Client: My target is a bacterial biotin/lipoyl attachment domain-containing protein, possibly just one domain of it: MAQFTVVLPQYGMGMQDGEIVKWLKGPGDKVEEGENLVEVEAAKTTVEVPSPVSGTLLQIVAQEGETVDVRAPIAVIETG

My starting binder is this nanobody: EVQLVESGGGVVQPGGSLRLSCAASGFTFSDYDMYWYRQAAGIERELIASISDRGRAHYVDSVKGRFTISRDNSENTMYLQMNSLRAEDTGLYYCTAEEASDLEAMYIEFPYWGQGTLVTVSS

Computed backbone of the complex, before any changes:
């Protein structure tokens, strides 16, 4: 089984960070590629971060209310 | 050849402190984000802390306020200062790295892992 560390991507030019607003999935949940994991607020806009892979959400790294940098880890997903 | 070597583990009492080191070679250290994972017996590895190429740190809730990640680019070394250790912190601690060049990346697969350094918290 492989572990994939989900990171916060840059959604807009100049974006440096985002605030975790709401997790849509919890640890143990099955997720499919493209399924939204979490709502993040950046530059006064809320975006949903999709799962990059299909698998099981193992770990929520960044909690609701935290501000995280682009490239910072936010979750871990296990595949296979 | 990329190498990551963890050290500094040992046996400590609850409430004690340890400082772990991750010595890196085979890549330009200052261009990489660095990560600490740990693995207790019978459990999957869990991410506990990360530090960006620019030195910004992030922690999971279970270690916030107790652990401090840092890096010294002149020594090609990352550190984890662990204070107020608890029995649940017992495990094998691994470091890993990812090049900090892709702002659009949505995930990381880590190709390089060392053997880890063992931390045992017991009375």
């Amino acid at each position: 089984m492989a572990q994939f560390t989900v990171v916060l991507p840059q959604y807009g030019m100049g974006m440096q960070d985002g605030e975790i607003v709401k997790w849509l999935k919890g640890p143990g949940d099955k997720v499919e590629e493209g399924e939204n994991l979490v709502e993040v607020e950046a530059a006064k806009t809320t975006v949903e971060v999709p799962s990059p892979v299909s698998g099981t959400l193992l770990q929520i790294v960044a909690q609701e209310g935290e501000t995280v940098d682009v490239r910072a880890p936010i979750a871990v997903i296990e595949t296979g | 050849e990329v190498q990551l070597v963890e050290s500094g583990g040992g046996v400590v009492q609850p409430g004690g402190s340890l400082r772990l080191s991750c010595a890196a070679s085979g890549f330009t250290f200052s261009d990489y984000d660095m990560y600490w994972y740990r693995q207790a017996a019978g459990i999957e590895r869990e991410l506990i802390a990360s530090i960006s190429d620019r030195g910004r740190a992030h922690y999971v809730d279970s270690v916030k306020g107790r652990f401090t990640i840092s890096r010294d680019n002149s020594e090609n070394t990352m550190y984890l200062q662990m204070n107020s250790l608890r029995a649940e912190d017992t495990g094998l601690y691994y470091c890993t790295a990812e090049e900090a060049s892709d702002l659009e990346a949505m995930y990381i697969e880590f190709p390089y892992w060392g053997q880890g350094t063992l931390v045992t918290v017991s009375s």

Where do they meet?

Consultant: Mostly along the target's strands. Binder CDR3 makes backbone hydrogen bonds with target T5, V7 and Q10 and covers target F4 and P52. Binder Y35, L47 and S50 surround target P73, while binder D33 and D53 form salt bridges with target R71. Numbering is sequential along each chain, not an antibody scheme. All structures and outcomes here are computed predictions, not measurements.

Client: What does the binder swap F110W do in CDR3?

Consultant: It ranks worse than the parent, meaning the best design so far. F110 only grazes target T5, and the larger tryptophan finds no lasting contact.

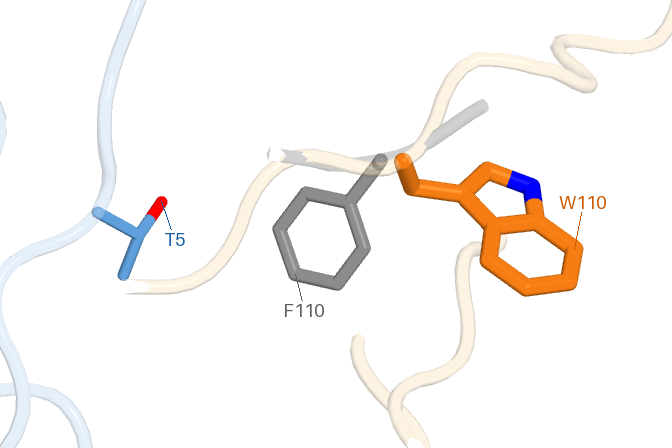
F110W near target T5, with the old side chain gray, the new one orange and target residues blue. Only one of the repeated predictions is pictured each time, with dashes for its possible hydrogen bonds; the text follows the consensus of the predictions, so the two can differ.

Client: And Y107H, in the same loop?

Consultant: That is predicted to weaken binding greatly. Y107 lies against target F4 and P52, and with histidine the binder cannot be placed reliably. The smaller, more polar ring probably covers that hydrophobic patch poorly.

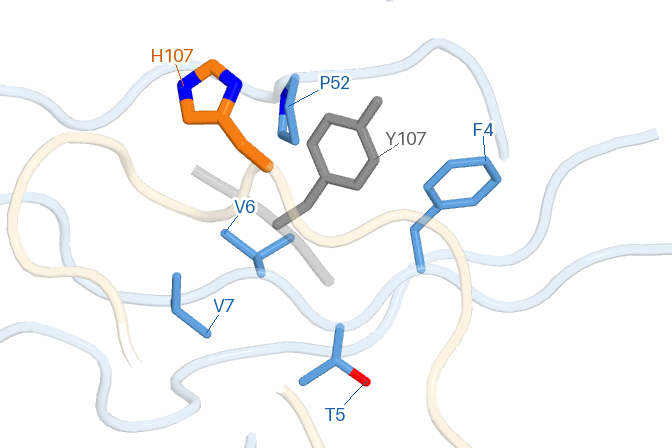
Y107H laid onto the parent's pose, near target F4 and P52.

Client: What about Y107S with S50L in CDR2?

Consultant: This variant ranks far worse. In the parent, S50 touches target P73 and Y107 covers target F4 and P52; the variant has no dependable binding mode. Losing the ring is a plausible cause, but the leucine may contribute.

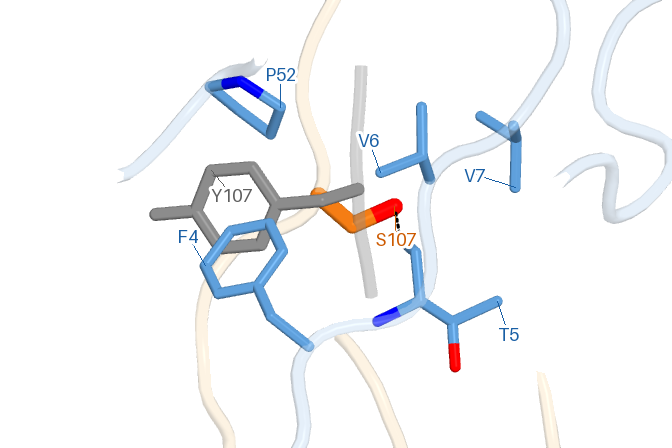
Y107S near target F4 and P52.

Client: How does A100Y fare in CDR3?

Consultant: It is expected to hurt. A100 hardly reaches target R71, whereas tyrosine rests against it. That added contact does not explain the decline.

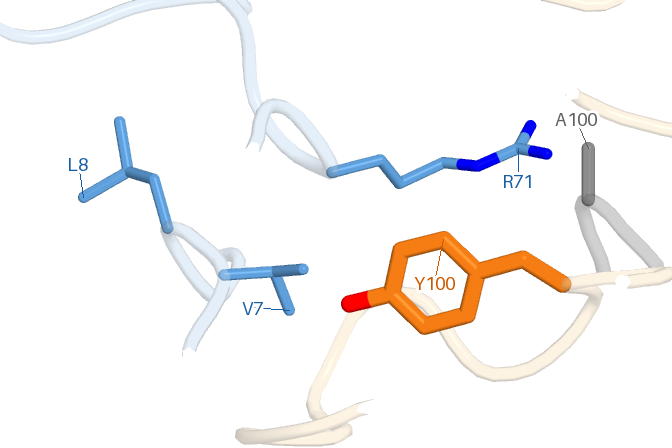
A100Y near target V7, L8 and R71.

Client: And E109N, further along the loop?

Consultant: It ranks better and becomes the parent. Both side chains lean on target F4, so the contacts offer no clear reason. A neutral amide may be easier to accommodate than a charge beside that nonpolar ring.

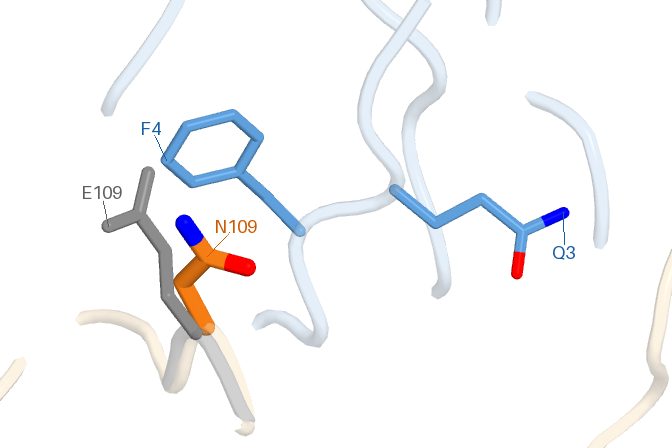
E109N near target Q3 and F4.

Client: Next door, what happens with I108G?

Consultant: Predicted binding weakens sharply. I108 pairs its backbone with that of target T5 and sets its side chain against target V7. With glycine, the binder's placement becomes uncertain. Glycine could make the same backbone bond, but it removes the hydrophobic side chain and may loosen the loop.

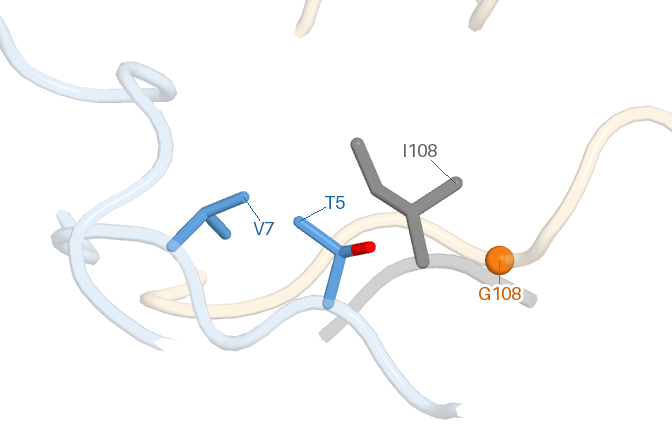
I108G laid onto the parent's pose, near target T5 and V7.

Client: What about R56H in CDR2?

Consultant: It ranks about the same, so the parent keeps arginine. Packing and a salt bridge with target D69 give way to a hydrogen bond, suggesting that a polar partner suffices there.

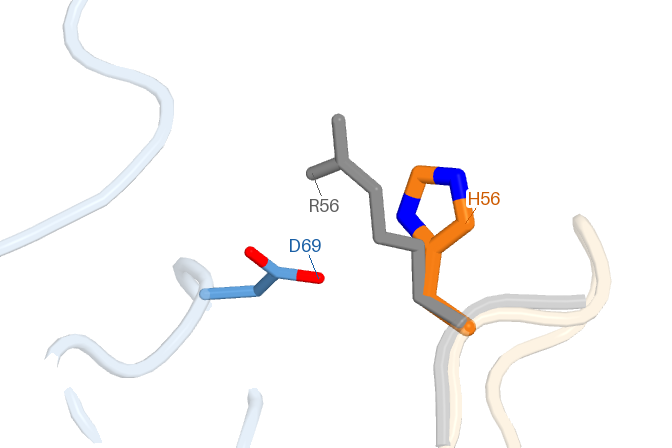
R56H beside target D69.

Client: And D102W in CDR3?

Consultant: That ranks far worse. D102 only brushes target R71, yet the variant yields no trustworthy complex. The aspartate may support the loop's shape, or tryptophan may not fit.

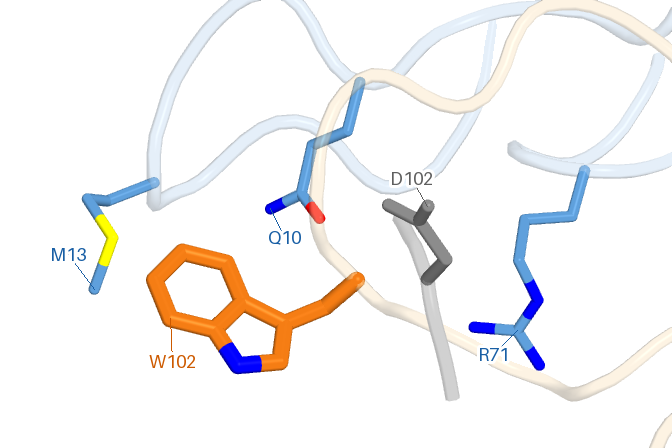
D102W near target Q10, M13 and R71.

Client: Suppose D33Y in CDR1 comes with I108M.

Consultant: The pair is expected to hurt badly. The parent has D33 bridging to target R71 and I108 lying along target T5 and V7. The variant's position is too uncertain to read contacts from, and this pair alone cannot apportion blame.

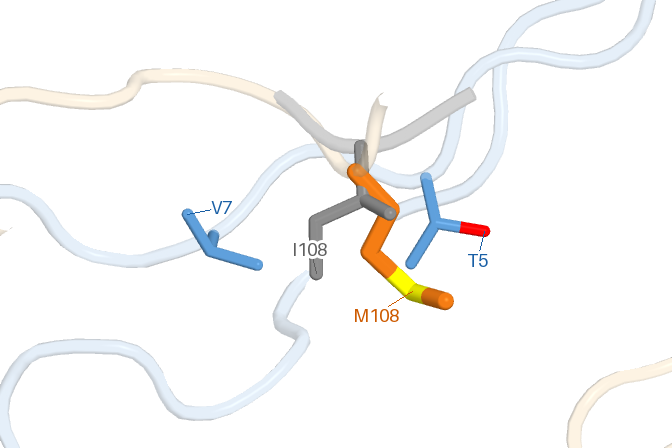
I108M near target T5 and V7.

Client: What does E104W do in CDR3?

Consultant: It ranks far worse. Both residues merely skim target P9 and Q10, so the contacts leave the drop unexplained.

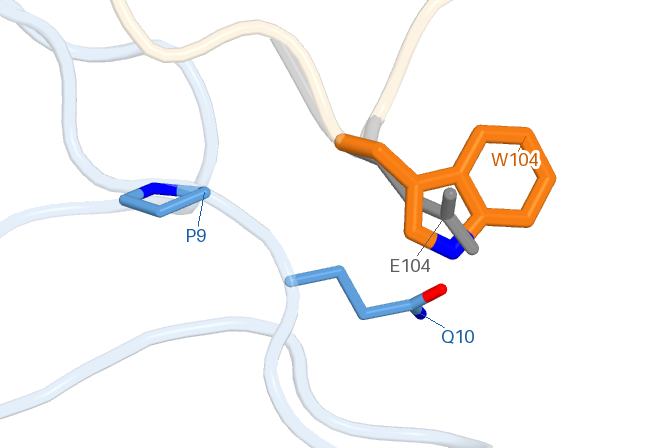
E104W near target P9 and Q10.

Client: And M106Y with Y107M?

Consultant: Exchanging them is predicted to weaken binding severely. M106 bonds backbone to backbone with target V7 and nestles against target P9, P50 and P52, while Y107 covers target F4 and P52. No reliable arrangement emerges afterward. Composition is unchanged, so where each shape sits seems to matter.

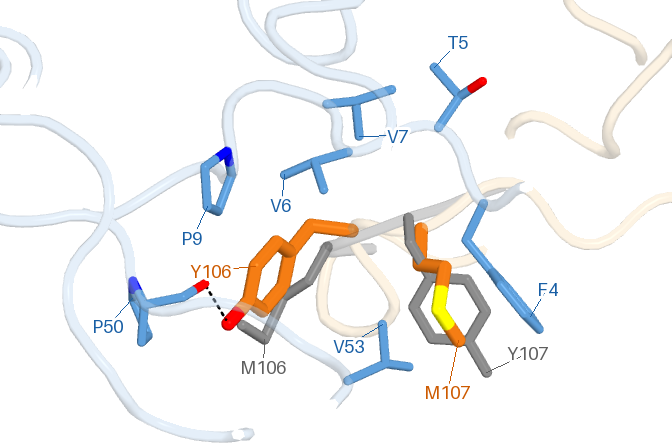
M106Y and Y107M near target F4, V7, P9 and P50.

Client: How about A100Q with N109R?

Consultant: That variant ranks worse. R109 still touches target F4. Q100 gains packing and a hydrogen bond with target R71, which also picks up backbone hydrogen bonds with binder E99 and D102. However, binder D33 and D53 both lose their salt bridges to that arginine. This may be a poor trade, though neither swap is isolated.

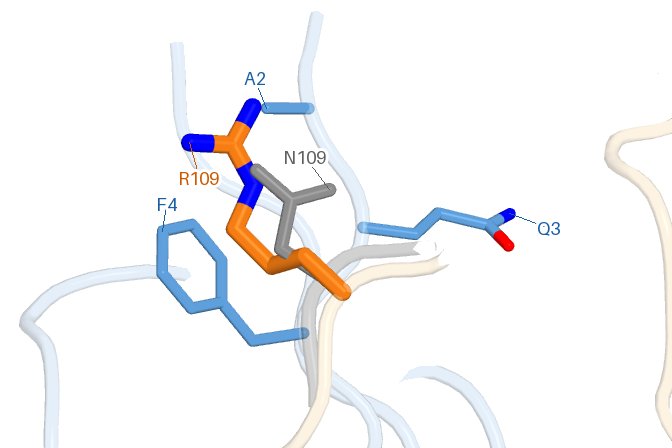
N109R near target A2, Q3 and F4.

Client: And A100W with Y107W?

Consultant: Together they rank far worse. Larger residues replace the alanine near target R71 and the tyrosine on target F4 and P52, and the model cannot settle on a placement. Crowding at either site could be responsible.

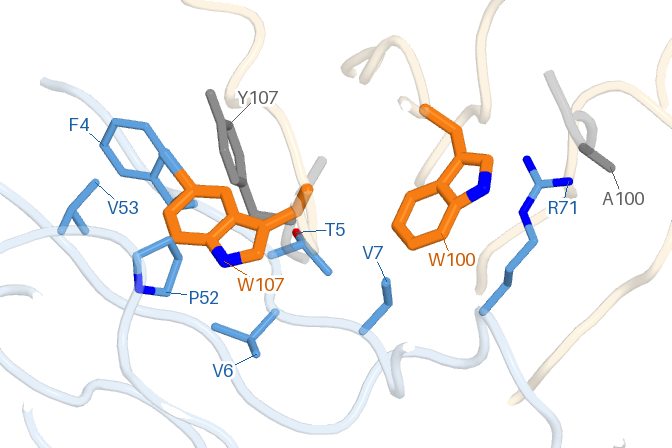
Y107W and A100W with target F4, P52 and R71.

Client: What about F110L?

Consultant: It is expected to hurt. Leucine, like phenylalanine, scarcely meets target T5. Binder I108 gains contact with target T5, while binder N109 leaves target F4. Since tryptophan also ranks worse, phenylalanine may be helping to position the loop.

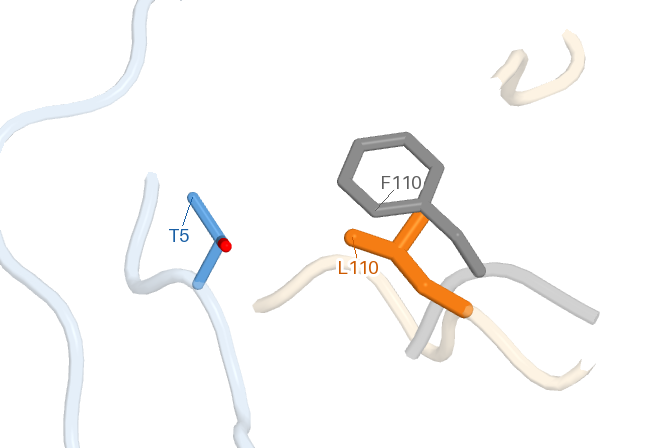
F110L near target T5.

Client: What does D33Y do alone?

Consultant: It ranks far worse. Tyrosine lies against target R71 and hydrogen-bonds to the backbone of target V70, but the salt bridges from binder D33 and D53 disappear. Binder I108 and N109 also lose their packing with target V7 and F4. A new bridge from binder E98 to target R71 apparently cannot compensate.

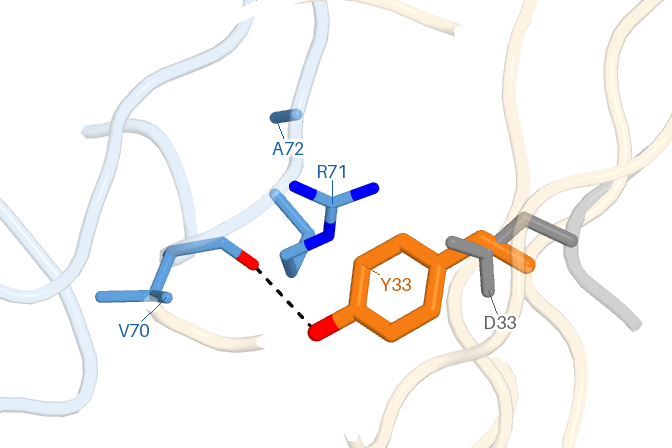
D33Y near target V70, R71 and A72.

Client: And H58Q in CDR2 with E98D in CDR3?

Consultant: This pair is predicted to strengthen binding, and both swaps join N109 in the parent. H58 rests on target V68 and A72, whereas Q58 sits against target P73 and hydrogen-bonds to its backbone. Position 98 has no lasting target contact either way. Binder I108 gains packing with target T5, while binder V60, D61 and M106 lose theirs with target V61, Q63 and P9, respectively. The new hydrogen bond is a plausible reason, but neither swap can take sole credit.

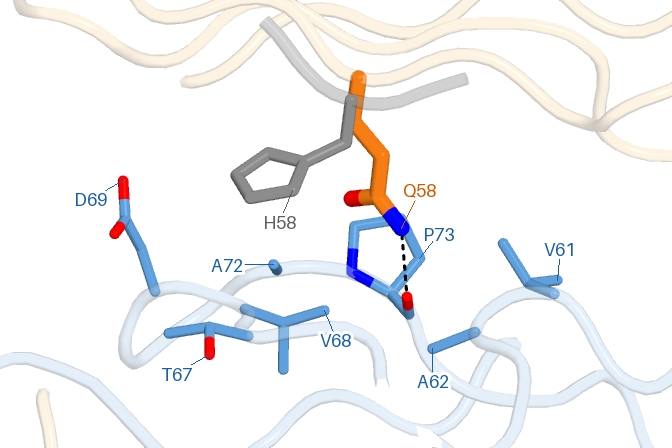
H58Q near target V68, A72 and P73.

Client: How does Y35W fare in CDR1?

Consultant: It ranks far worse. Y35 touches target P73; tryptophan keeps that contact and adds target T5 and V7. Binder M106 and N109 also gain contact with target P9 and F4. These gains do not explain the result, though the larger ring may strain the fit.

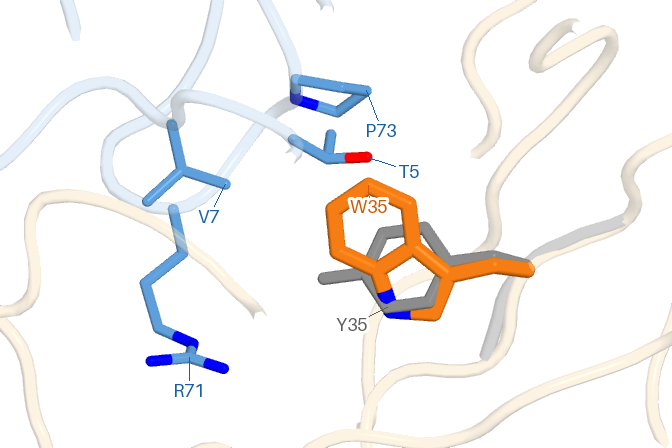
Y35W near target T5, V7, R71 and P73.

Client: And A100W by itself?

Consultant: Expected binding is much weaker. Tryptophan presses against target R71, which alanine only grazes, and binder D33 loses its salt bridge there. Bulk at this position probably disturbs how the arginine sits.

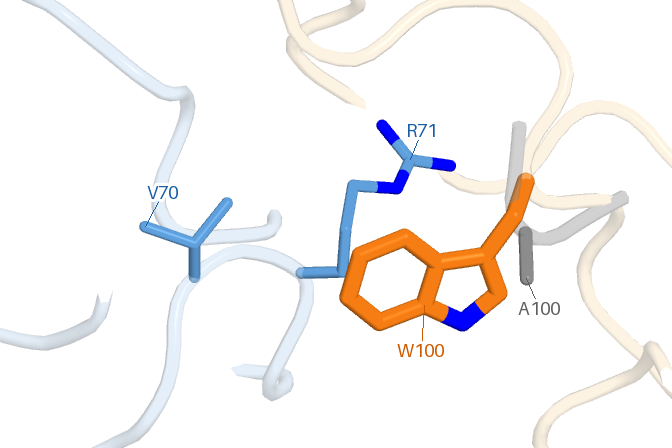
A100W near target V70 and R71.

Client: What about N109Q?

Consultant: It ranks better and is carried forward. In this parent N109 has no persistent target contact, and Q109 makes none either. Binder A100 now settles against target R71, so the benefit may come indirectly through the loop's shape.

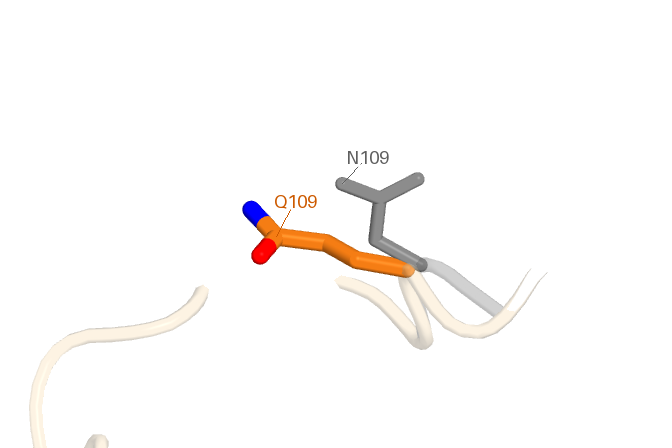
N109Q, with no target residue close enough to be drawn.

Client: Which design is best overall?

Consultant: The one carrying H58Q, E98D and E109Q relative to the start. It ranks far better than the starting nanobody, and its interface is predicted with confidence. Its sequence is: EVQLVESGGGVVQPGGSLRLSCAASGFTFSDYDMYWYRQAAGIERELIASISDRGRAQYVDSVKGRFTISRDNSENTMYLQMNSLRAEDTGLYYCTADEASDLEAMYIQFPYWGQGTLVTVSS

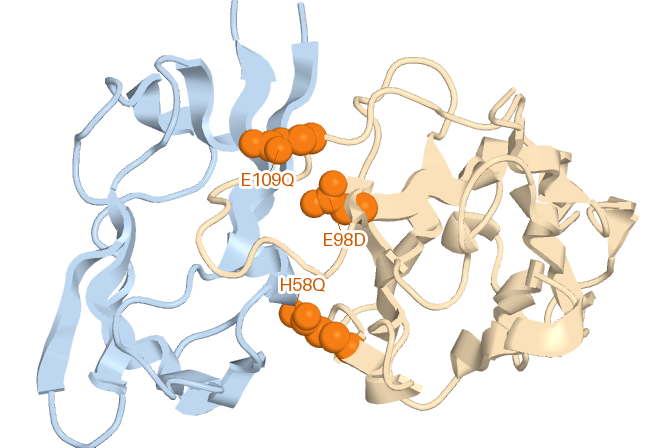
The whole final complex, with the target pale blue, the binder pale orange and side chains that differ from the start as orange spheres.

Client: So what does this target want from a binder?

Consultant: The predictions favor a CDR3 whose L103, M106 and I108 pair their backbones with target Q10, V7 and T5. Its hydrophobic shapes appear specific: methionine at 106 against target P50 and P52, tyrosine at 107 over target F4 and P52, and isoleucine at 108. The evidence for methionine comes only from its contacts and a double swap.

Around target R71, they favor aspartates at binder 33 and 53 and a small alanine at 100. Around target P73, they favor keeping binder Y35 and adding Q58, whose benefit is seen only alongside D98. Binder 56 accepts arginine or histidine opposite target D69, 109 does best with a neutral amide, especially glutamine, and 110 with phenylalanine.

They disfavor large aromatics at binder 33, 100, 102 and 104, and tryptophan at 35. Extra contact alone is not expected to help, particularly when it comes at the cost of the aspartate salt bridges to target R71.